A single arginine stood out in this binding site, set on a β-strand among aromatic and aliphatic side chains, with many acidic residues around them. The target was a lipocalin family protein from Myroides, possibly one domain of it, and the binder was a 121-residue nanobody. All structures and effects on binding described here came from computation, and none was measured.

Target sequence: MSKQEIMYSHVEDIMGGSTLACSSDDNSSTPDYKTSIQGTWKDSKTIFLDKDKKVIGEELASDNNGCGIDEREFKGDVANFKYYYKKIVGNTSECVTDEFTDKFEIKGNKISFIDEEGEIEEYEITELNKSKLVILDLEEVTESEVEGYPKGTVYIKLELVRK

Starting nanobody: QVQLVESGGGLVQAGGSLRLSCTASGYTFRINIMAWYRQAPGKERELVAAIDRDGSANYADSVKGRFTISRDNTKNTVSLQMDSLKPEDTAVYYCNAKKLRHMDSGGSNFWGQGTQVTVSS

Here is the predicted structure of the unmutated complex.
Amino acid sequence: MSKQEIMYSHVEDIMGGSTLACSSDDNSSTPDYKTSIQGTWKDSKTIFLDKDKKVIGEELASDNNGCGIDEREFKGDVANFKYYYKKIVGNTSECVTDEFTDKFEIKGNKISFIDEEGEIEEYEITELNKSKLVILDLEEVTESEVEGYPKGTVYIKLELVRK
Amino acid sequence: QVQLVESGGGLVQAGGSLRLSCTASGYTFRINIMAWYRQAPGKERELVAAIDRDGSANYADSVKGRFTISRDNTKNTVSLQMDSLKPEDTAVYYCNAKKLRHMDSGGSNFWGQGTQVTVSS
């Protein structure tokens, strides 16, 4: 049972006029991204930005050569990451799933992941609603041409959709 | 956050051998792929060999049968044994490591400073 079933913003049976008033109660305070981010998200697209954070391109999320689309699951204060890739085994290949879990914290519109060594990766939530999550990686891209990104890429956003 | 240090380059006669080594330090958790690239003067940087955590290796056609990539995950070291060297193997060789990031499907690349390999005829 997901926390989305508790959020009034997606419960249809109370979407009358008084339901809009419940949404107004949420609007009188800081958005609760910790609650809204809960659940499982699938990668949807990567958005490429220049040094001024102007959009210069996008590409659809990879299905990892038919192995699956990467997923992020937020559950309480931990996040689980599921990555798919195709591994070459002699003259054949197989699909592999790598999974790991780290703690996360949200402060305002910033989300931070803390790894096993205590190192922090920080991102900015630029959009979060019932069906869409958009995350800006605050770390600059250092070798865009090697990654196959559009020339001039300095930042990236990852857009995810709820699974 | 990850630093890569190459060693083992130098001058060698055609037909000779060299072994390159690269050690990753700093935060090396989740390094997924390690690789060697090379760049000759006036040419694009090109992949030479890559190896994943399971030891699966891929090679450029120009080096197959002559070069062997290997990896020691306990020391975070990747090596390139280069045999039967030819003058066209002359280049700066770069170590590369790719680390998974939490919210970036492309991952992060880290590069060494490069080591010169010169093969004289």

Numbering is sequential along each chain, with no antibody scheme applied. In the starting model, the nanobody's CDR3 reached that arginine, the target's Arg72, through His102 and Met103, while CDR1 lay against an acidic stretch beginning at the target's Asp115. Each mutant was made from, and compared with, the best design so far, called the parent.

## Mutant 1: Y27M and G106R

Y27M with G106R strengthened predicted binding. In CDR3, Gly106 had only grazed the target, whereas arginine formed a salt bridge with the target's Glu59, hydrogen-bonded to its Glu147 backbone and rested against its Tyr149. In CDR1, position 27 exchanged a hydrogen bond to the target's Asp115 for contact with Glu117. The arginine seemed the likelier contributor, though neither mutation was isolated. This mutant became the parent.

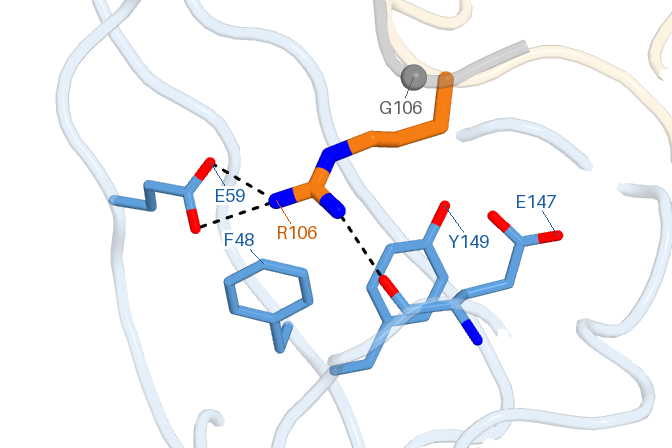
G106R (old side chain gray, new orange) beside the target's Glu59, Glu147 and Tyr149 (blue). Throughout, dashed lines are the polar contacts of just the one model drawn; the text counts only contacts that most of the models share.

## Mutant 2: R101S and H102F

Predicted binding was weaker with R101S and H102F, both in CDR3. Serine gave up Arg101's salt bridges to the target's Asp137 and Glu139. Phenylalanine still lay against the target's Phe81 and Phe113, but its ring could not reproduce the histidine's hydrogen bonds to Asp102 and Glu121. The pose shifted, and the parent was kept.

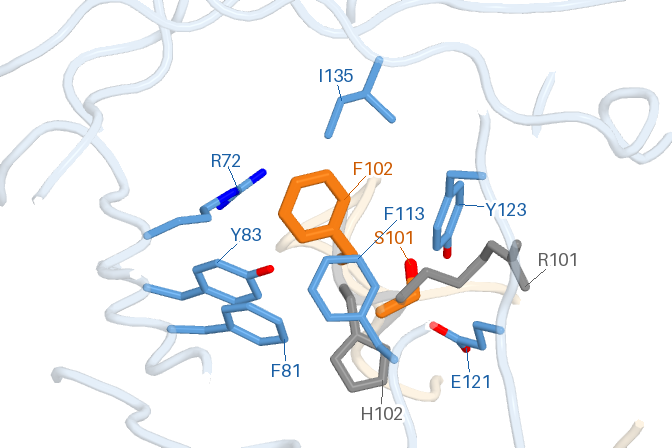
H102F and R101S with the target's Phe81, Tyr83, Phe113 and Glu121.

## Mutant 3: D54Y and H102F

Combining D54Y with H102F also weakened predicted binding. In CDR2, position 54 moved from the target's Lys87 to its Tyr85 and the Tyr84 backbone. Phe102 again made hydrophobic contacts but lost the hydrogen bonds to the target's acids, and the nanobody shifted. The repetition suggested that this pocket needed polar atoms as well as a ring.

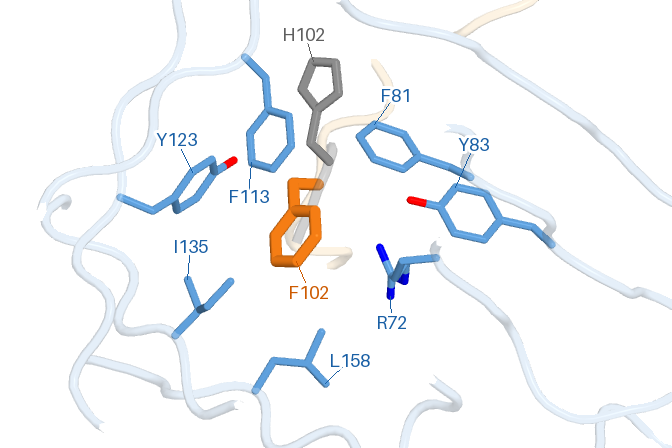
H102F among the target's Arg72, Phe81, Phe113 and Tyr123.

## Mutant 4: R101H and N109Y

R101H and N109Y left predicted binding about the same, so the parent stayed. His101 lost the salt bridges to the target's Asp137 and Glu139, but hydrogen-bonded to Glu121 and kept its backbone bond to Tyr83. Later in CDR3, Tyr109 lost the asparagine's bond to the target's Glu147. In this shifted pose, those salt bridges appeared dispensable.

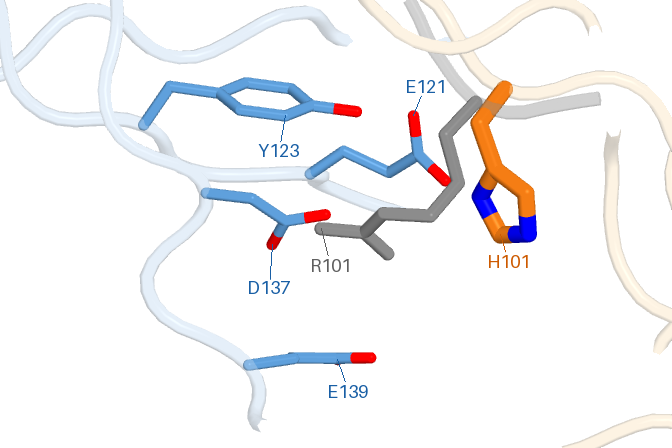
R101H near the target's Glu121, Asp137 and Glu139.

## Mutant 5: R30E and H102L

With R30E and H102L, predicted binding was far weaker. No reliable pose emerged, so the new contacts were unknown. In CDR1, Arg30 had touched the target's Phe100 and paired with its Asp102, where a glutamate would probably be repelled. Leucine, for its part, could offer none of the side-chain hydrogen bonds of the binder's His102.

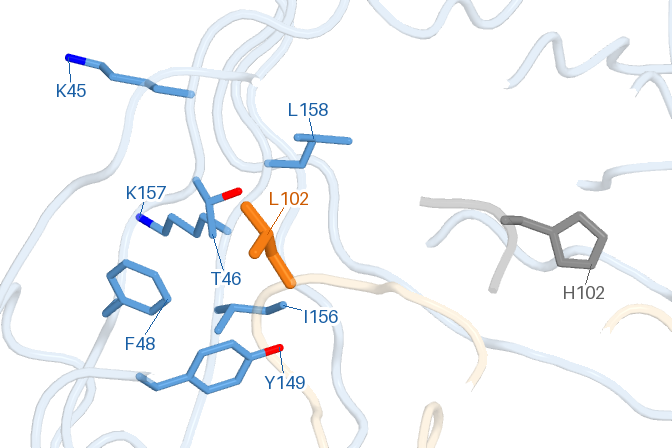
H102L, with the mutant laid onto the parent's pose, near the target's Thr46, Phe48 and Ile156.

## Mutant 6: M27Y and F29S

M27Y and F29S made predicted binding far stronger. The restored Tyr27 lay against the target's Glu117 and Glu119. Phe29 had merely leaned on the target's Glu116, while serine hydrogen-bonded to Glu117 through both side chain and backbone. The binder's Thr28 also bonded to Glu117, and its Arg30 left Asp102 for salt bridges with Asp115 and Glu119. A small polar residue plausibly let CDR1 settle against this acidic turn. Both mutations were carried forward.

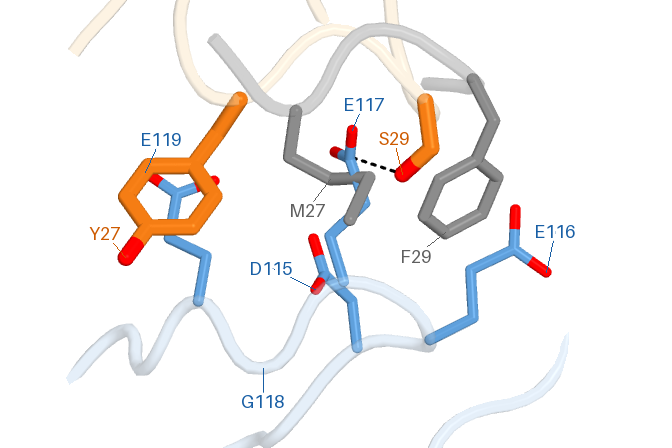
M27Y and F29S, with the old binder laid onto the new pose, beside the target's Asp115, Glu116, Glu117 and Glu119.

## Mutant 7: Y27S and R30G

The CDR1 pair Y27S and R30G gave much weaker predicted binding. Ser27 found hydrogen bonds to the target's Asp115 and Glu119, but Gly30 lost the salt bridges to Asp115, Glu119 and Glu121 and hardly reached Phe100. The pose moved, and the binder's Thr28 and Ser29 lost their bonds to Glu117. The larger side chains had apparently held the loop in place.

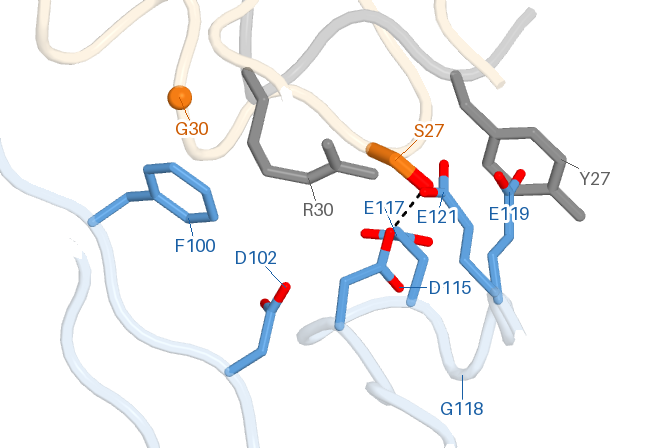
Y27S and R30G with the target's Phe100, Asp115, Glu119 and Glu121.

## Mutant 8: R53V and H102M

Predicted binding weakened when R53V was paired with H102M. In CDR2, valine lost Arg53's salt bridge to the target's Asp98. Methionine fitted among the target's aromatic rings, but made no side-chain hydrogen bonds to Asp102 or Glu121. As with phenylalanine, the pose shifted, again suggesting that hydrophobic bulk could not substitute for histidine.

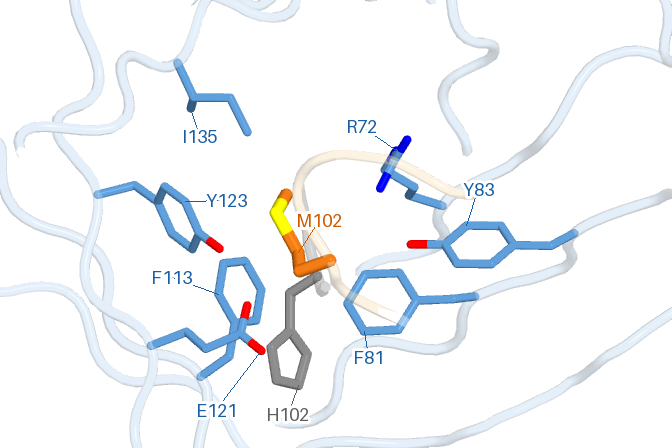
H102M among the target's Phe81, Phe113, Glu121 and Tyr123.

## Mutant 9: K98A and R106E

K98A and R106E made no appreciable difference to predicted binding and were not adopted. These CDR3 mutations removed salt bridges to the target's Glu147 and Glu59, respectively, yet Glu106 still rested on its Tyr149. Since even a charge reversal was tolerated, that contact may have mattered more than the arginine's charge.

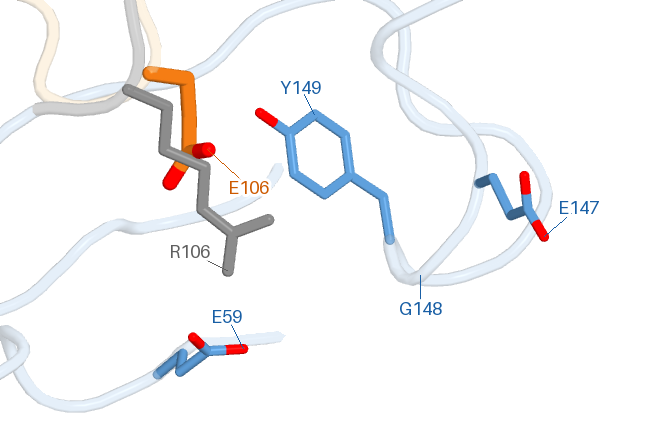
R106E beside the target's Glu59, Glu147 and Tyr149.

## Mutant 10: D104N and S105H

Predicted binding was essentially unchanged by D104N and S105H, in CDR3. Asparagine removed a negative charge close to the target's Asp137 and stayed against its Ile156. Position 105 traded a hydrogen bond to the target's Thr46 for one to Asp70. Any relief of repulsion brought no net gain, and the parent was retained.

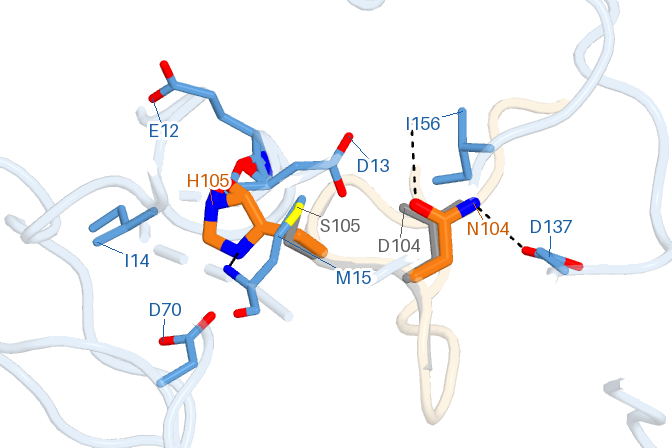
S105H and D104N with the target's Asp70, Asp137 and Ile156.

## Mutant 11: D104E and R106I

The mutant carrying D104E and R106I roughly matched the parent in predicted binding and did not replace it. Glu104 kept a like charge near the target's Asp137 and lost contact with Ile156. Ile106 gave up the arginine's polar bonds but still touched the target's Tyr149, further evidence that quite different side chains could serve there.

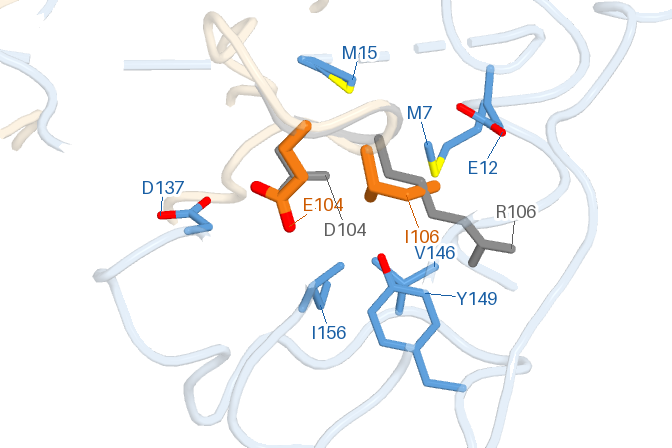
D104E and R106I near the target's Asp137, Tyr149 and Ile156.

## Mutant 12: R101L and H102Q

R101L together with H102Q led to weaker predicted binding. Leu101 kept only the backbone bond to the target's Tyr83. Glutamine hydrogen-bonded to the target's Asp102 and Tyr123 but no longer to Glu121, an incomplete imitation of histidine. The binder's Arg30 also changed acidic partners, so the loss could not be assigned to one position.

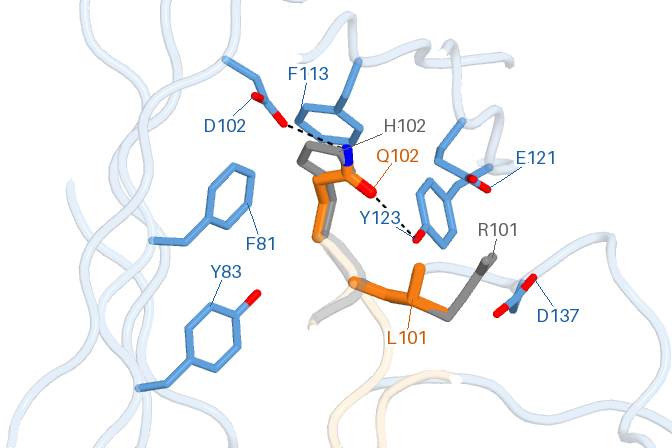
H102Q and R101L with the target's Tyr83, Asp102, Glu121 and Tyr123.

## Mutant 13: K98H and D104N

K98H and D104N yielded stronger predicted binding. Histidine swapped the lysine's salt bridge to the target's Glu147 for contact with Lys3 and Ile6 in its N-terminal helix. Asn104 replaced the charge repulsion at the target's Asp137 with a hydrogen bond. D104N had brought no gain alongside S105H, so the benefit may have depended on His98 or on the combination. This mutant became the parent.

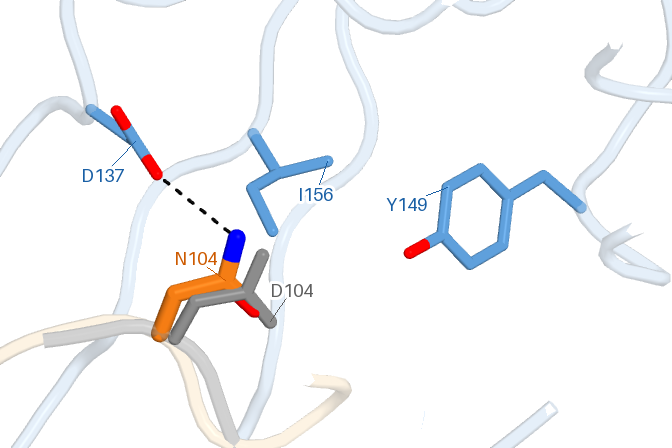
D104N beside the target's Asp137, Tyr149 and Ile156.

## Mutant 14: R53S and R106G

Weaker predicted binding followed R53S and R106G. Position 53 made no lasting target contact before or after. Gly106 lost the bonds to the target's Glu59 and Glu147 and only brushed Tyr149. Because glutamate and isoleucine had been tolerated, losing the contact with that ring was the likelier cause.

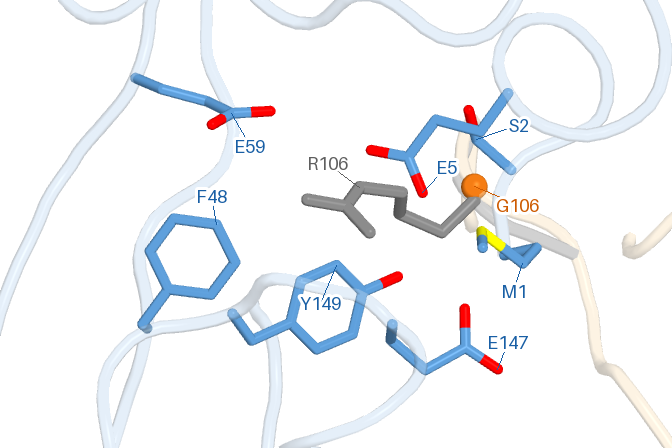
R106G near the target's Glu59, Glu147 and Tyr149.

## Mutant 15: L100N and M103I

Predicted binding was weaker for the CDR3 pair L100N and M103I. Asn100 stayed against the target's Tyr83 and Phe100 but lost Asp98. Ile103 gained the target's Leu158, yet lost Arg72, Phe74, Leu160 and the backbone bond to Tyr123. The shorter, branched side chain probably filled this hydrophobic pocket less well than methionine.

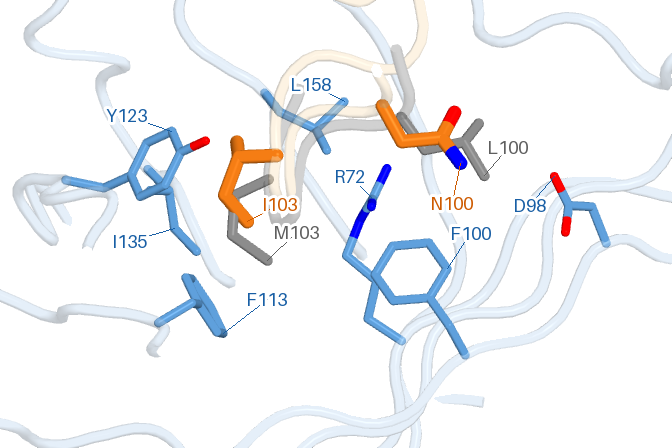
M103I and L100N with the target's Phe100, Phe113, Tyr123 and Ile135.

## Mutant 16: S56H and R101Y

Introducing S56H and R101Y weakened predicted binding. In CDR2, His56 kept the serine's hydrogen bond to the target's Lys87, although the binder's Asp54 lost its salt bridge there. Tyr101 lost the salt bridges to the target's Glu121, Asp137 and Glu139. Unlike the tolerated histidine, it made no hydrogen bond to Glu121, which may explain the difference.

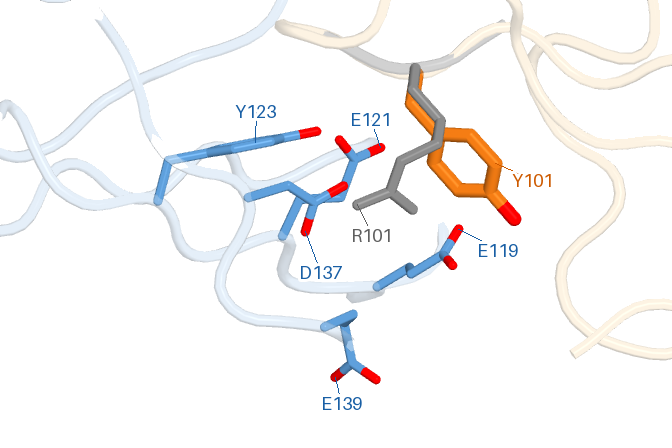
R101Y facing the target's Glu121, Asp137 and Glu139.

## Mutant 17: R106P and N109G

R106P and N109G left predicted binding far weaker. Proline scarcely met the target's Tyr149, and glycine lost Asn109's hydrogen bonds to Glu147 and the Met1 backbone. Both residues could also have altered the shape of CDR3. The pose shifted, and the binder's Arg30 exchanged its salt bridges to the target's Asp115, Glu119 and Glu121 for one to Asp102.

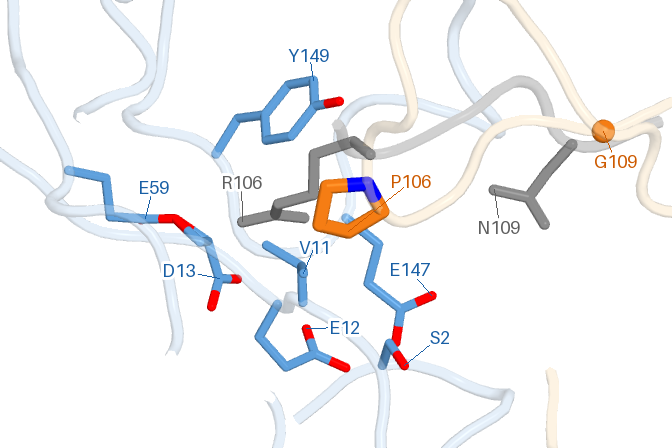
R106P and N109G near the target's Glu59, Glu147 and Tyr149.

## The resulting design

Mutant 13 was the best overall, differing from the start by F29S, K98H, D104N and G106R. Its predicted binding was far stronger, and its interface was modelled with confidence.

Final nanobody: QVQLVESGGGLVQAGGSLRLSCTASGYTSRINIMAWYRQAPGKERELVAAIDRDGSANYADSVKGRFTISRDNTKNTVSLQMDSLKPEDTAVYYCNAHKLRHMNSRGSNFWGQGTQVTVSS

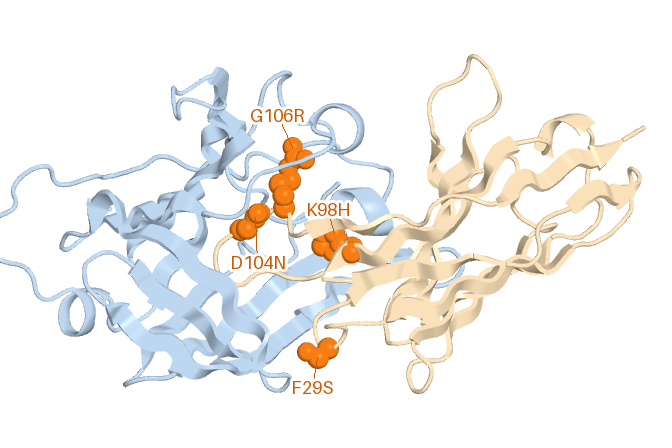
The final complex, with the target pale blue, the binder pale orange and side chains that differ from the start as orange spheres.

The predictions favored a CDR3 anchored near the target's Arg72. At binder position 102, histidine combined aromatic contacts with hydrogen bonds to the target's Asp102 and Glu121, and every mutant replacing it fared worse, though each carried a second mutation. Beside it, they favored leucine at 100, a long hydrophobic methionine at 103, and arginine or histidine at 101 to engage the target's Glu121. Position 106 needed a side chain that reached the target's Tyr149, seemingly regardless of charge. His98 and a neutral Asn104 were favored as a pair.

In CDR1, the models preferred Tyr27, a small hydrogen-bonding Ser29 and a positive Arg30 against the target's acidic turn. They argued against glutamate or glycine at 30, purely hydrophobic residues at 102, and glycine or proline at 106.